# Reading an antibody interface with an OmpR/PhoB-type domain

We begin with an antibody Fv modelled against an OmpR/PhoB-type domain-containing protein from Saccharothrix, possibly just one domain of it.

Target: MWRNGAVIELKLSPENHTVTTPDGARARLTPAEFRVLAYLLANRGRVLTVEEITTATGVRCIRSAVSKLRYKLGPARLLIHGVYGIGYLLREHV

Starting design: VH: QVQLVESGGGVVQPGGSLRLSCAASGFTFSDHVMHWVRQVPGKGLEWVAIIGIKESLKYYADSVQGRFTISRDNSKKTLFLRMNSLRAEDTAVYYCAKQGRLHFGLDYWGQGTLVTVSS VL: DIQMTQSPSTLSASVGDRVTITCRASQGIDDLLAWYQQKPGKAPKLLIYKASSLESGVPSRFSGSGSGTEFTLTITSLQPEDFATYYCQQGLLILTFGQGTKVEIK

Numbering runs sequentially along each chain. The heavy chain's CDR-H2 lies against target Leu12 and Leu41 to Asn43, while CDR-H3 meets Tyr39, Arg46, Glu52 and Thr55. The light chain covers helical target residues Phe34, Arg35 and Ala38, and reaches Leu12, Pro14 and Thr55. All structures and binding changes here are computed predictions, not measurements.

## Step 1: heavy R101K/L102M

Problem: Should heavy R101K/L102M be avoided?

Solution: No, it boosts predicted binding and becomes the running best. Heavy Met102 keeps leucine's packing against target Glu52 and Thr55, and its backbone adds hydrogen bonds to Tyr39 and Ala56. Heavy Lys101 loses arginine's backbone bond to target Tyr39 and its packing against Arg46, whose like charge stays nearby. Flexible methionine may seat the loop better, though this step cannot separate the substitutions.

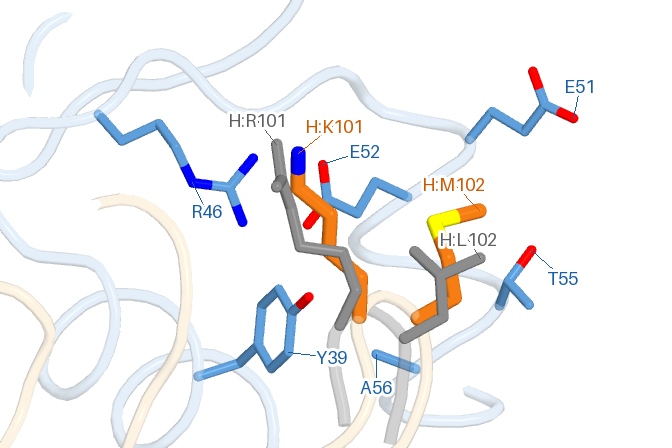
Heavy R101K/L102M near target Tyr39, Arg46 and Ala56, with old side chains gray, new ones orange and target residues blue. The close-ups each come from a single predicted structure, whose polar contacts are dashed; the text follows the consensus of the predictions, so the two can differ.

## Step 2: heavy K54R/light D30Q

Problem: Is the effect of heavy K54R/light D30Q on affinity positive, negative, or null?

Solution: Strongly negative in the prediction, with no reliable pose. Heavy Lys54 only grazes target Arg44 and Glu92, whereas light Asp30 forms a salt bridge with Arg35. Neutral glutamine cannot preserve that charge pair, a plausible cause, although the heavy substitution may contribute.

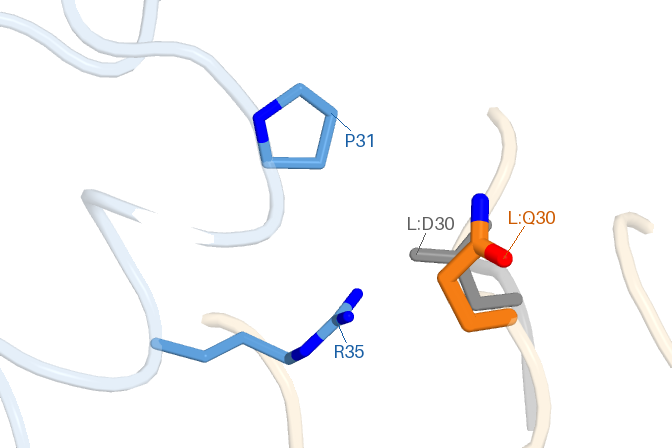
Light D30Q, overlaid on the earlier pose, beside target Pro31 and Arg35.

## Step 3: heavy K54L/S56T

Problem: In which direction, if any, does heavy K54L/S56T move binding?

Solution: Neither; predicted binding is about the same, so the running best stands. Heavy Leu54 now rests against target Glu92, and heavy Thr56 against Val7, where their predecessors made only glancing contact. Extra packing against these target loops brings no evident net benefit.

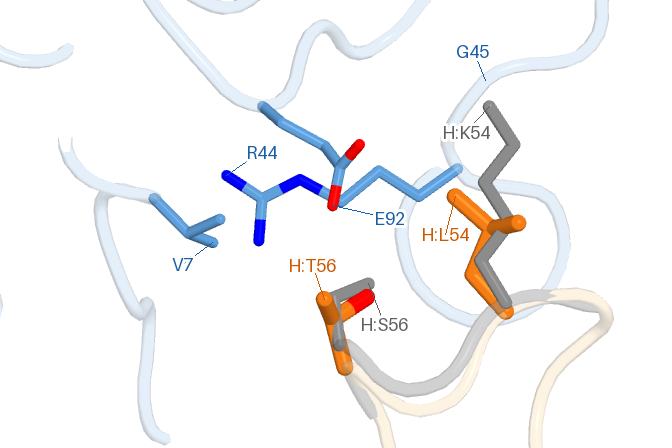
Heavy K54L/S56T beside target Val7, Arg44 and Glu92.

## Step 4: heavy K54Y

Problem: Does heavy K54Y cost us anything in binding?

Solution: Yes, much predicted binding is lost, and the complex cannot be placed with confidence. Lysine's faint contacts with target Arg44 and Glu92 do not explain so large a loss. Perhaps a rigid ring fits poorly beside that loop.

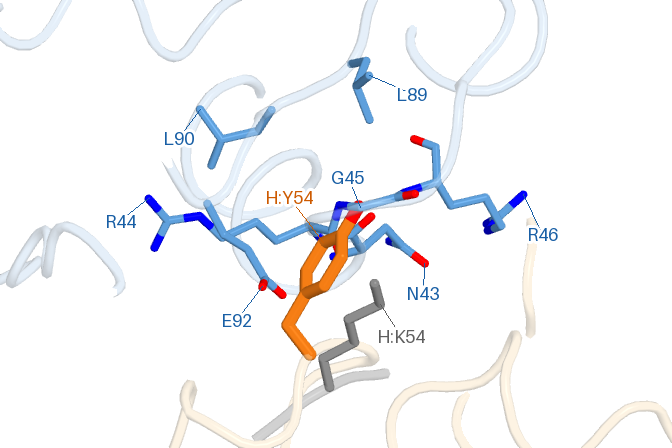
Heavy K54Y, overlaid on the earlier pose, near target Arg44, Gly45 and Glu92.

## Step 5: heavy K101F/M102L

Problem: Should we avoid heavy K101F/M102L?

Solution: Yes, modelled binding drops. Heavy Phe101 removes the positive charge near target Arg46 but only brushes that residue and Glu52. Heavy Leu102 still meets target Glu52 and Thr55, without the backbone bonds to Tyr39 and Ala56. Losing those bonds may outweigh any relief from repulsion.

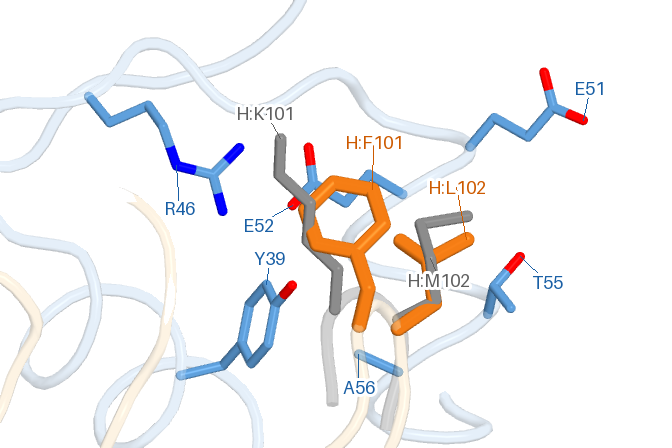
Heavy K101F/M102L with target Tyr39, Arg46, Glu52 and Ala56.

## Step 6: heavy I53R/Y59L

Problem: Is heavy I53R/Y59L positive, negative, or null for affinity?

Solution: Negative, as computed. Heavy Arg53 retains isoleucine's contacts and adds a hydrogen bond to the target Arg44 backbone, but brings positive charge near Arg46. Heavy Leu59 loses tyrosine's bond to the target Leu12 backbone and scarcely reaches Leu12 or Pro14. Repulsion, the lost ring, or both may outweigh the gains, which include heavy Ser56 contacts with target Leu41 and Arg44.

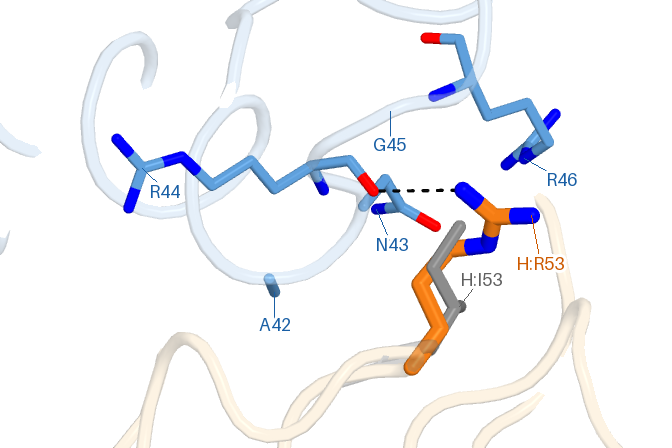
Heavy I53R beside target Ala42 through Arg46.

## Step 7: heavy G52T/L57F

Problem: Which way, if at all, does binding shift with heavy G52T/L57F?

Solution: Sharply downward in the prediction, leaving no trustworthy pose. In the running best, heavy Gly52 skims target Ala42, and heavy Leu57 lies against Leu41 and Ala42. Both substitutions add bulk, so either might crowd this helix.

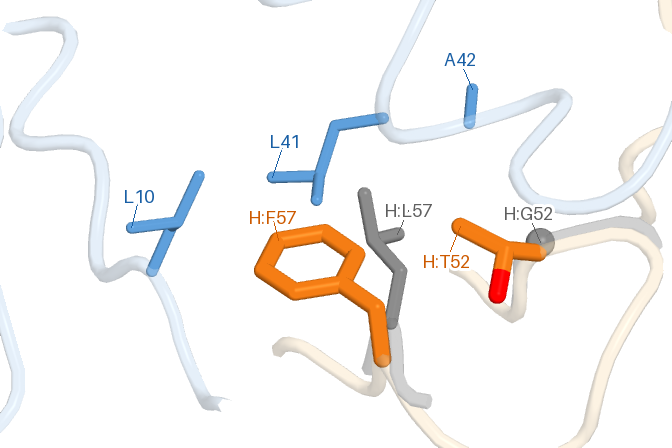
Heavy G52T/L57F, overlaid on the earlier pose, with target Leu10, Leu41 and Ala42.

## Step 8: heavy G52P

Problem: Is there a binding cost to heavy G52P?

Solution: Yes, a large predicted one, and the pose is uncertain. Glycine's slight contact with target Ala42 explains little by itself. Proline adds bulk and restricts the backbone, suggesting that CDR-H2 needs glycine's small size or flexibility, which threonine also lacks.

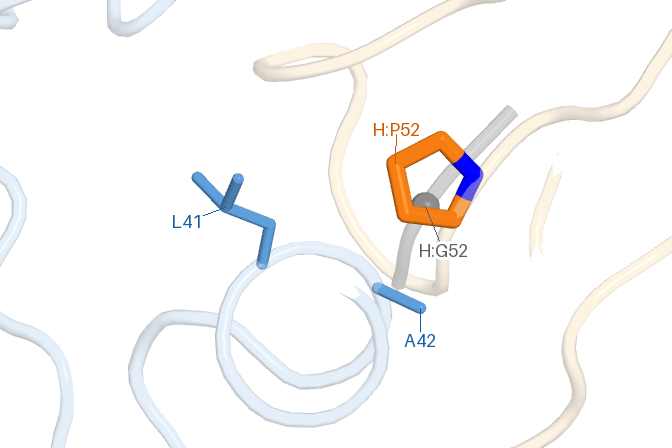
Heavy G52P beside target Leu41 and Ala42.

## Step 9: heavy I53T/Y59F

Problem: Is heavy I53T/Y59F a pair to avoid?

Solution: No, predicted binding improves, and both substitutions join the running best. Heavy Thr53 keeps the backbone bond to target Ala42 and packing against Asn43, while its hydroxyl bonds to the Ala42 and Arg44 backbones. Target Arg46 now packs against heavy Asp31 and Lys101 instead of position 53. Heavy Phe59 trades tyrosine's hydrogen bond for nonpolar contact with target Leu12 and Pro14. Unlike step 6, this pair keeps a ring and adds no charge; either feature could matter.

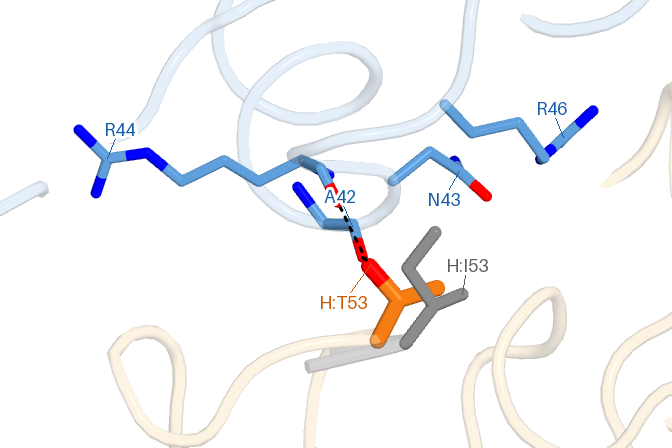
Heavy I53T with target Ala42, Asn43, Arg44 and Arg46.

## Step 10: heavy K54Y/M102V

Problem: Is the effect of heavy K54Y/M102V positive, negative, or null?

Solution: Strongly negative for predicted affinity. Heavy Lys54 by now packs against target Arg44 and Glu92; tyrosine keeps only Arg44. The shorter heavy Val102 loses target Glu51 and the backbone bond to Tyr39, which passes to heavy Lys101. The light chain gains packing at target Arg35 and Pro14 but loses it at Thr55. Since K54Y alone was damaging, valine's share is unclear.

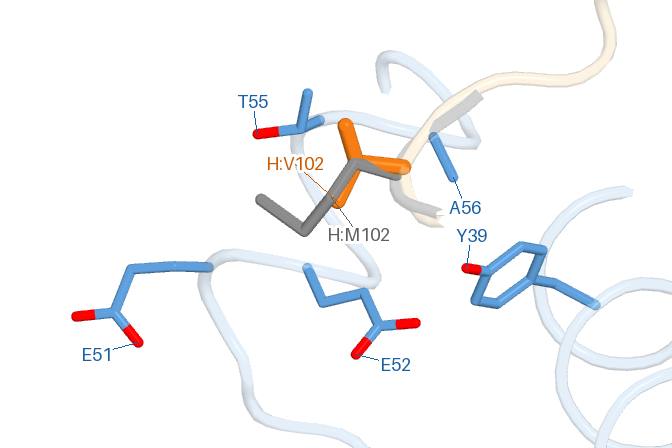
Heavy M102V with target Tyr39, Glu51, Glu52 and Thr55.

## Step 11: light L92F

Problem: What is the direction of any binding change with light L92F?

Solution: Steeply downward, as modelled, with no dependable pose. Light Leu92 sits against target Arg35, the salt-bridge partner of light Asp30. A broad aromatic ring may be too large for this spot.

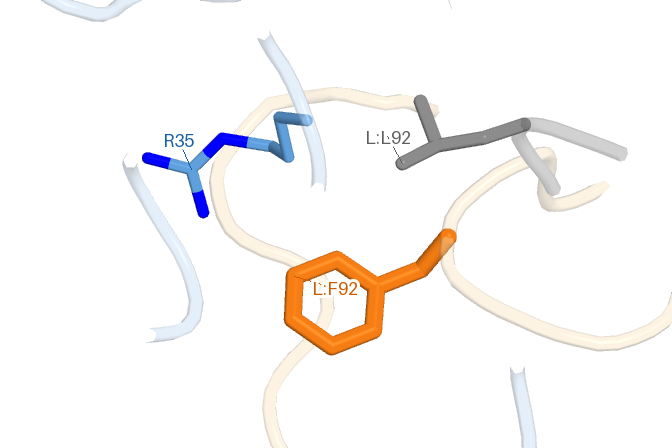
Light L92F, overlaid on the earlier pose, beside target Arg35.

## Step 12: light K50P

Problem: Do we give up any binding with light K50P?

Solution: Yes, predicted binding weakens. Light Lys50 lies against target Thr55 and hydrogen-bonds to its backbone; proline, short and without a donor, makes no lasting contact. Heavy Met102 also loses Thr55. New contacts from light Leu32 to target Arg35 and light Tyr49 to target Ala56 apparently cannot compensate.

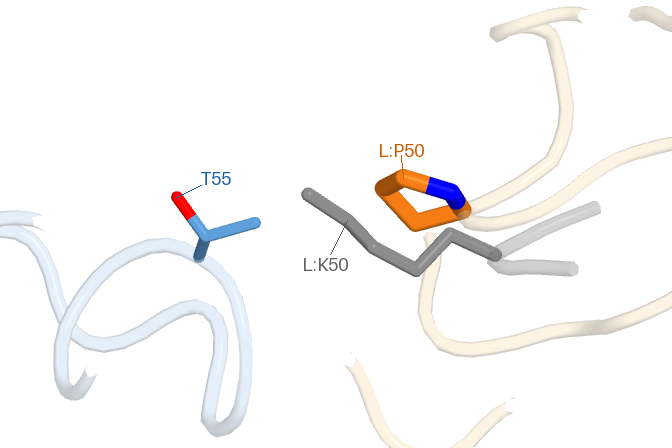
Light K50P beside target Thr55.

## Step 13: light L92I

Problem: Should light L92I be avoided?

Solution: No, it strengthens predicted binding and enters the running best. Light Ile92 keeps leucine's contact with target Arg35 and adds Phe34. Moving the branch point seems to fit this helix better without adding volume.

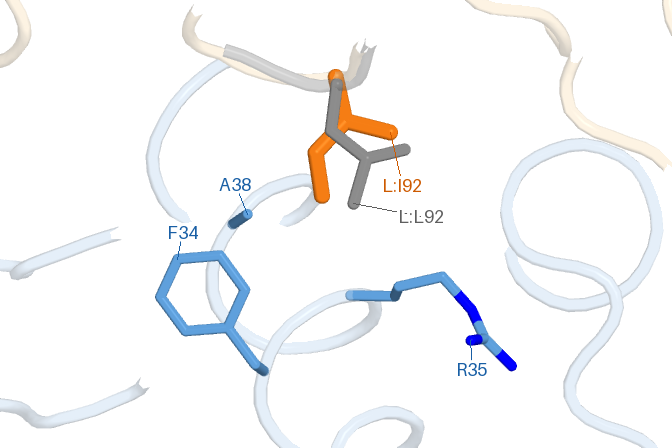
Light L92I with target Phe34, Arg35 and Ala38.

## Step 14: heavy M102L

Problem: Is heavy M102L alone positive, negative, or null?

Solution: Strongly negative for computed affinity. Heavy Leu102 retains only target Glu52, losing packing against Glu51 and Thr55 and backbone bonds to Tyr39 and Ala56. This isolates position 102: methionine's long, unbranched side chain probably reaches along the helix while letting the backbone settle close.

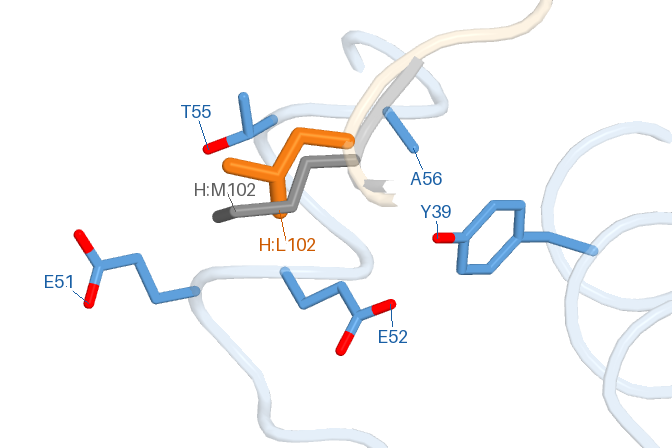
Heavy M102L with target Tyr39, Glu51, Glu52, Thr55 and Ala56.

## Step 15: light L93Y

Problem: Which way, if any, does light L93Y move binding?

Solution: Far downward, by prediction. Light Tyr93 keeps target Ala38 but exchanges Phe34 for packing against Tyr39 and a bond to its backbone. Heavy Met102 loses its own Tyr39 bond, and heavy Asp31 and Thr53 lose packing at target Arg46 and Asn43, respectively. Despite new contacts at target Leu41 and Thr57, the larger ring appears to unsettle the wider interface.

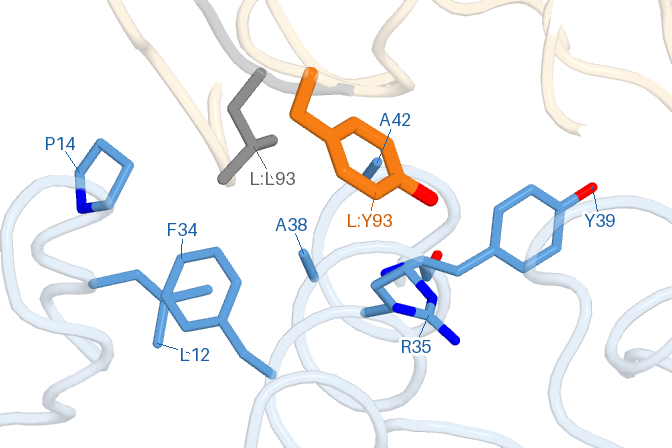
Light L93Y with target Phe34, Ala38 and Tyr39.

## What this target wants

The overall best comes from step 13. It carries heavy I53T/Y59F/R101K/L102M and light L92I, has a confidently modelled interface, and is predicted to bind far better than the start.

Final design: VH: QVQLVESGGGVVQPGGSLRLSCAASGFTFSDHVMHWVRQVPGKGLEWVAIIGTKESLKFYADSVQGRFTISRDNSKKTLFLRMNSLRAEDTAVYYCAKQGKMHFGLDYWGQGTLVTVSS VL: DIQMTQSPSTLSASVGDRVTITCRASQGIDDLLAWYQQKPGKAPKLLIYKASSLESGVPSRFSGSGSGTEFTLTITSLQPEDFATYYCQQGILILTFGQGTKVEIK

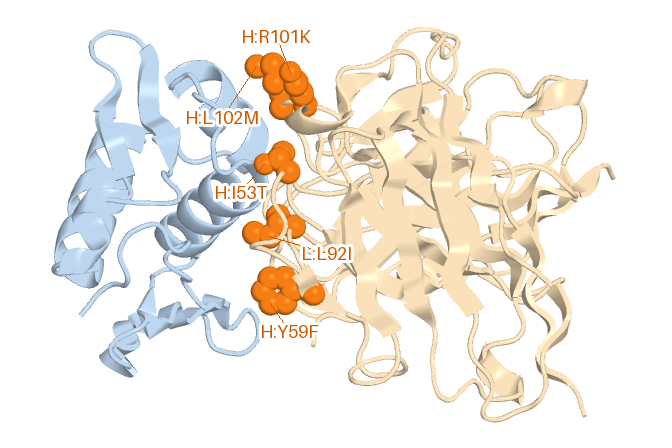
The final complex, target pale blue and binder pale orange, with side chains that differ from the start as orange spheres.

On the heavy chain, the predictions favor flexible Met102 along target Glu51, Glu52 and Thr55, its backbone bonded to Tyr39 and Ala56. They also favor, as a pair, small polar Thr53 at the target Ala42 and Arg44 backbones and aromatic Phe59 over Leu12 and Pro14.

On the light chain, they favor aliphatic Ile92 and Leu93 against target Phe34, Arg35 and Ala38, a long hydrogen-bond donor at position 50 for target Thr55, and probably acidic Asp30 opposite target Arg35.

They disfavor aromatic rings at heavy 54 and light 92 and 93, proline at heavy 52 and light 50, and leucine at heavy 102. Heavy 52 appears best left as glycine.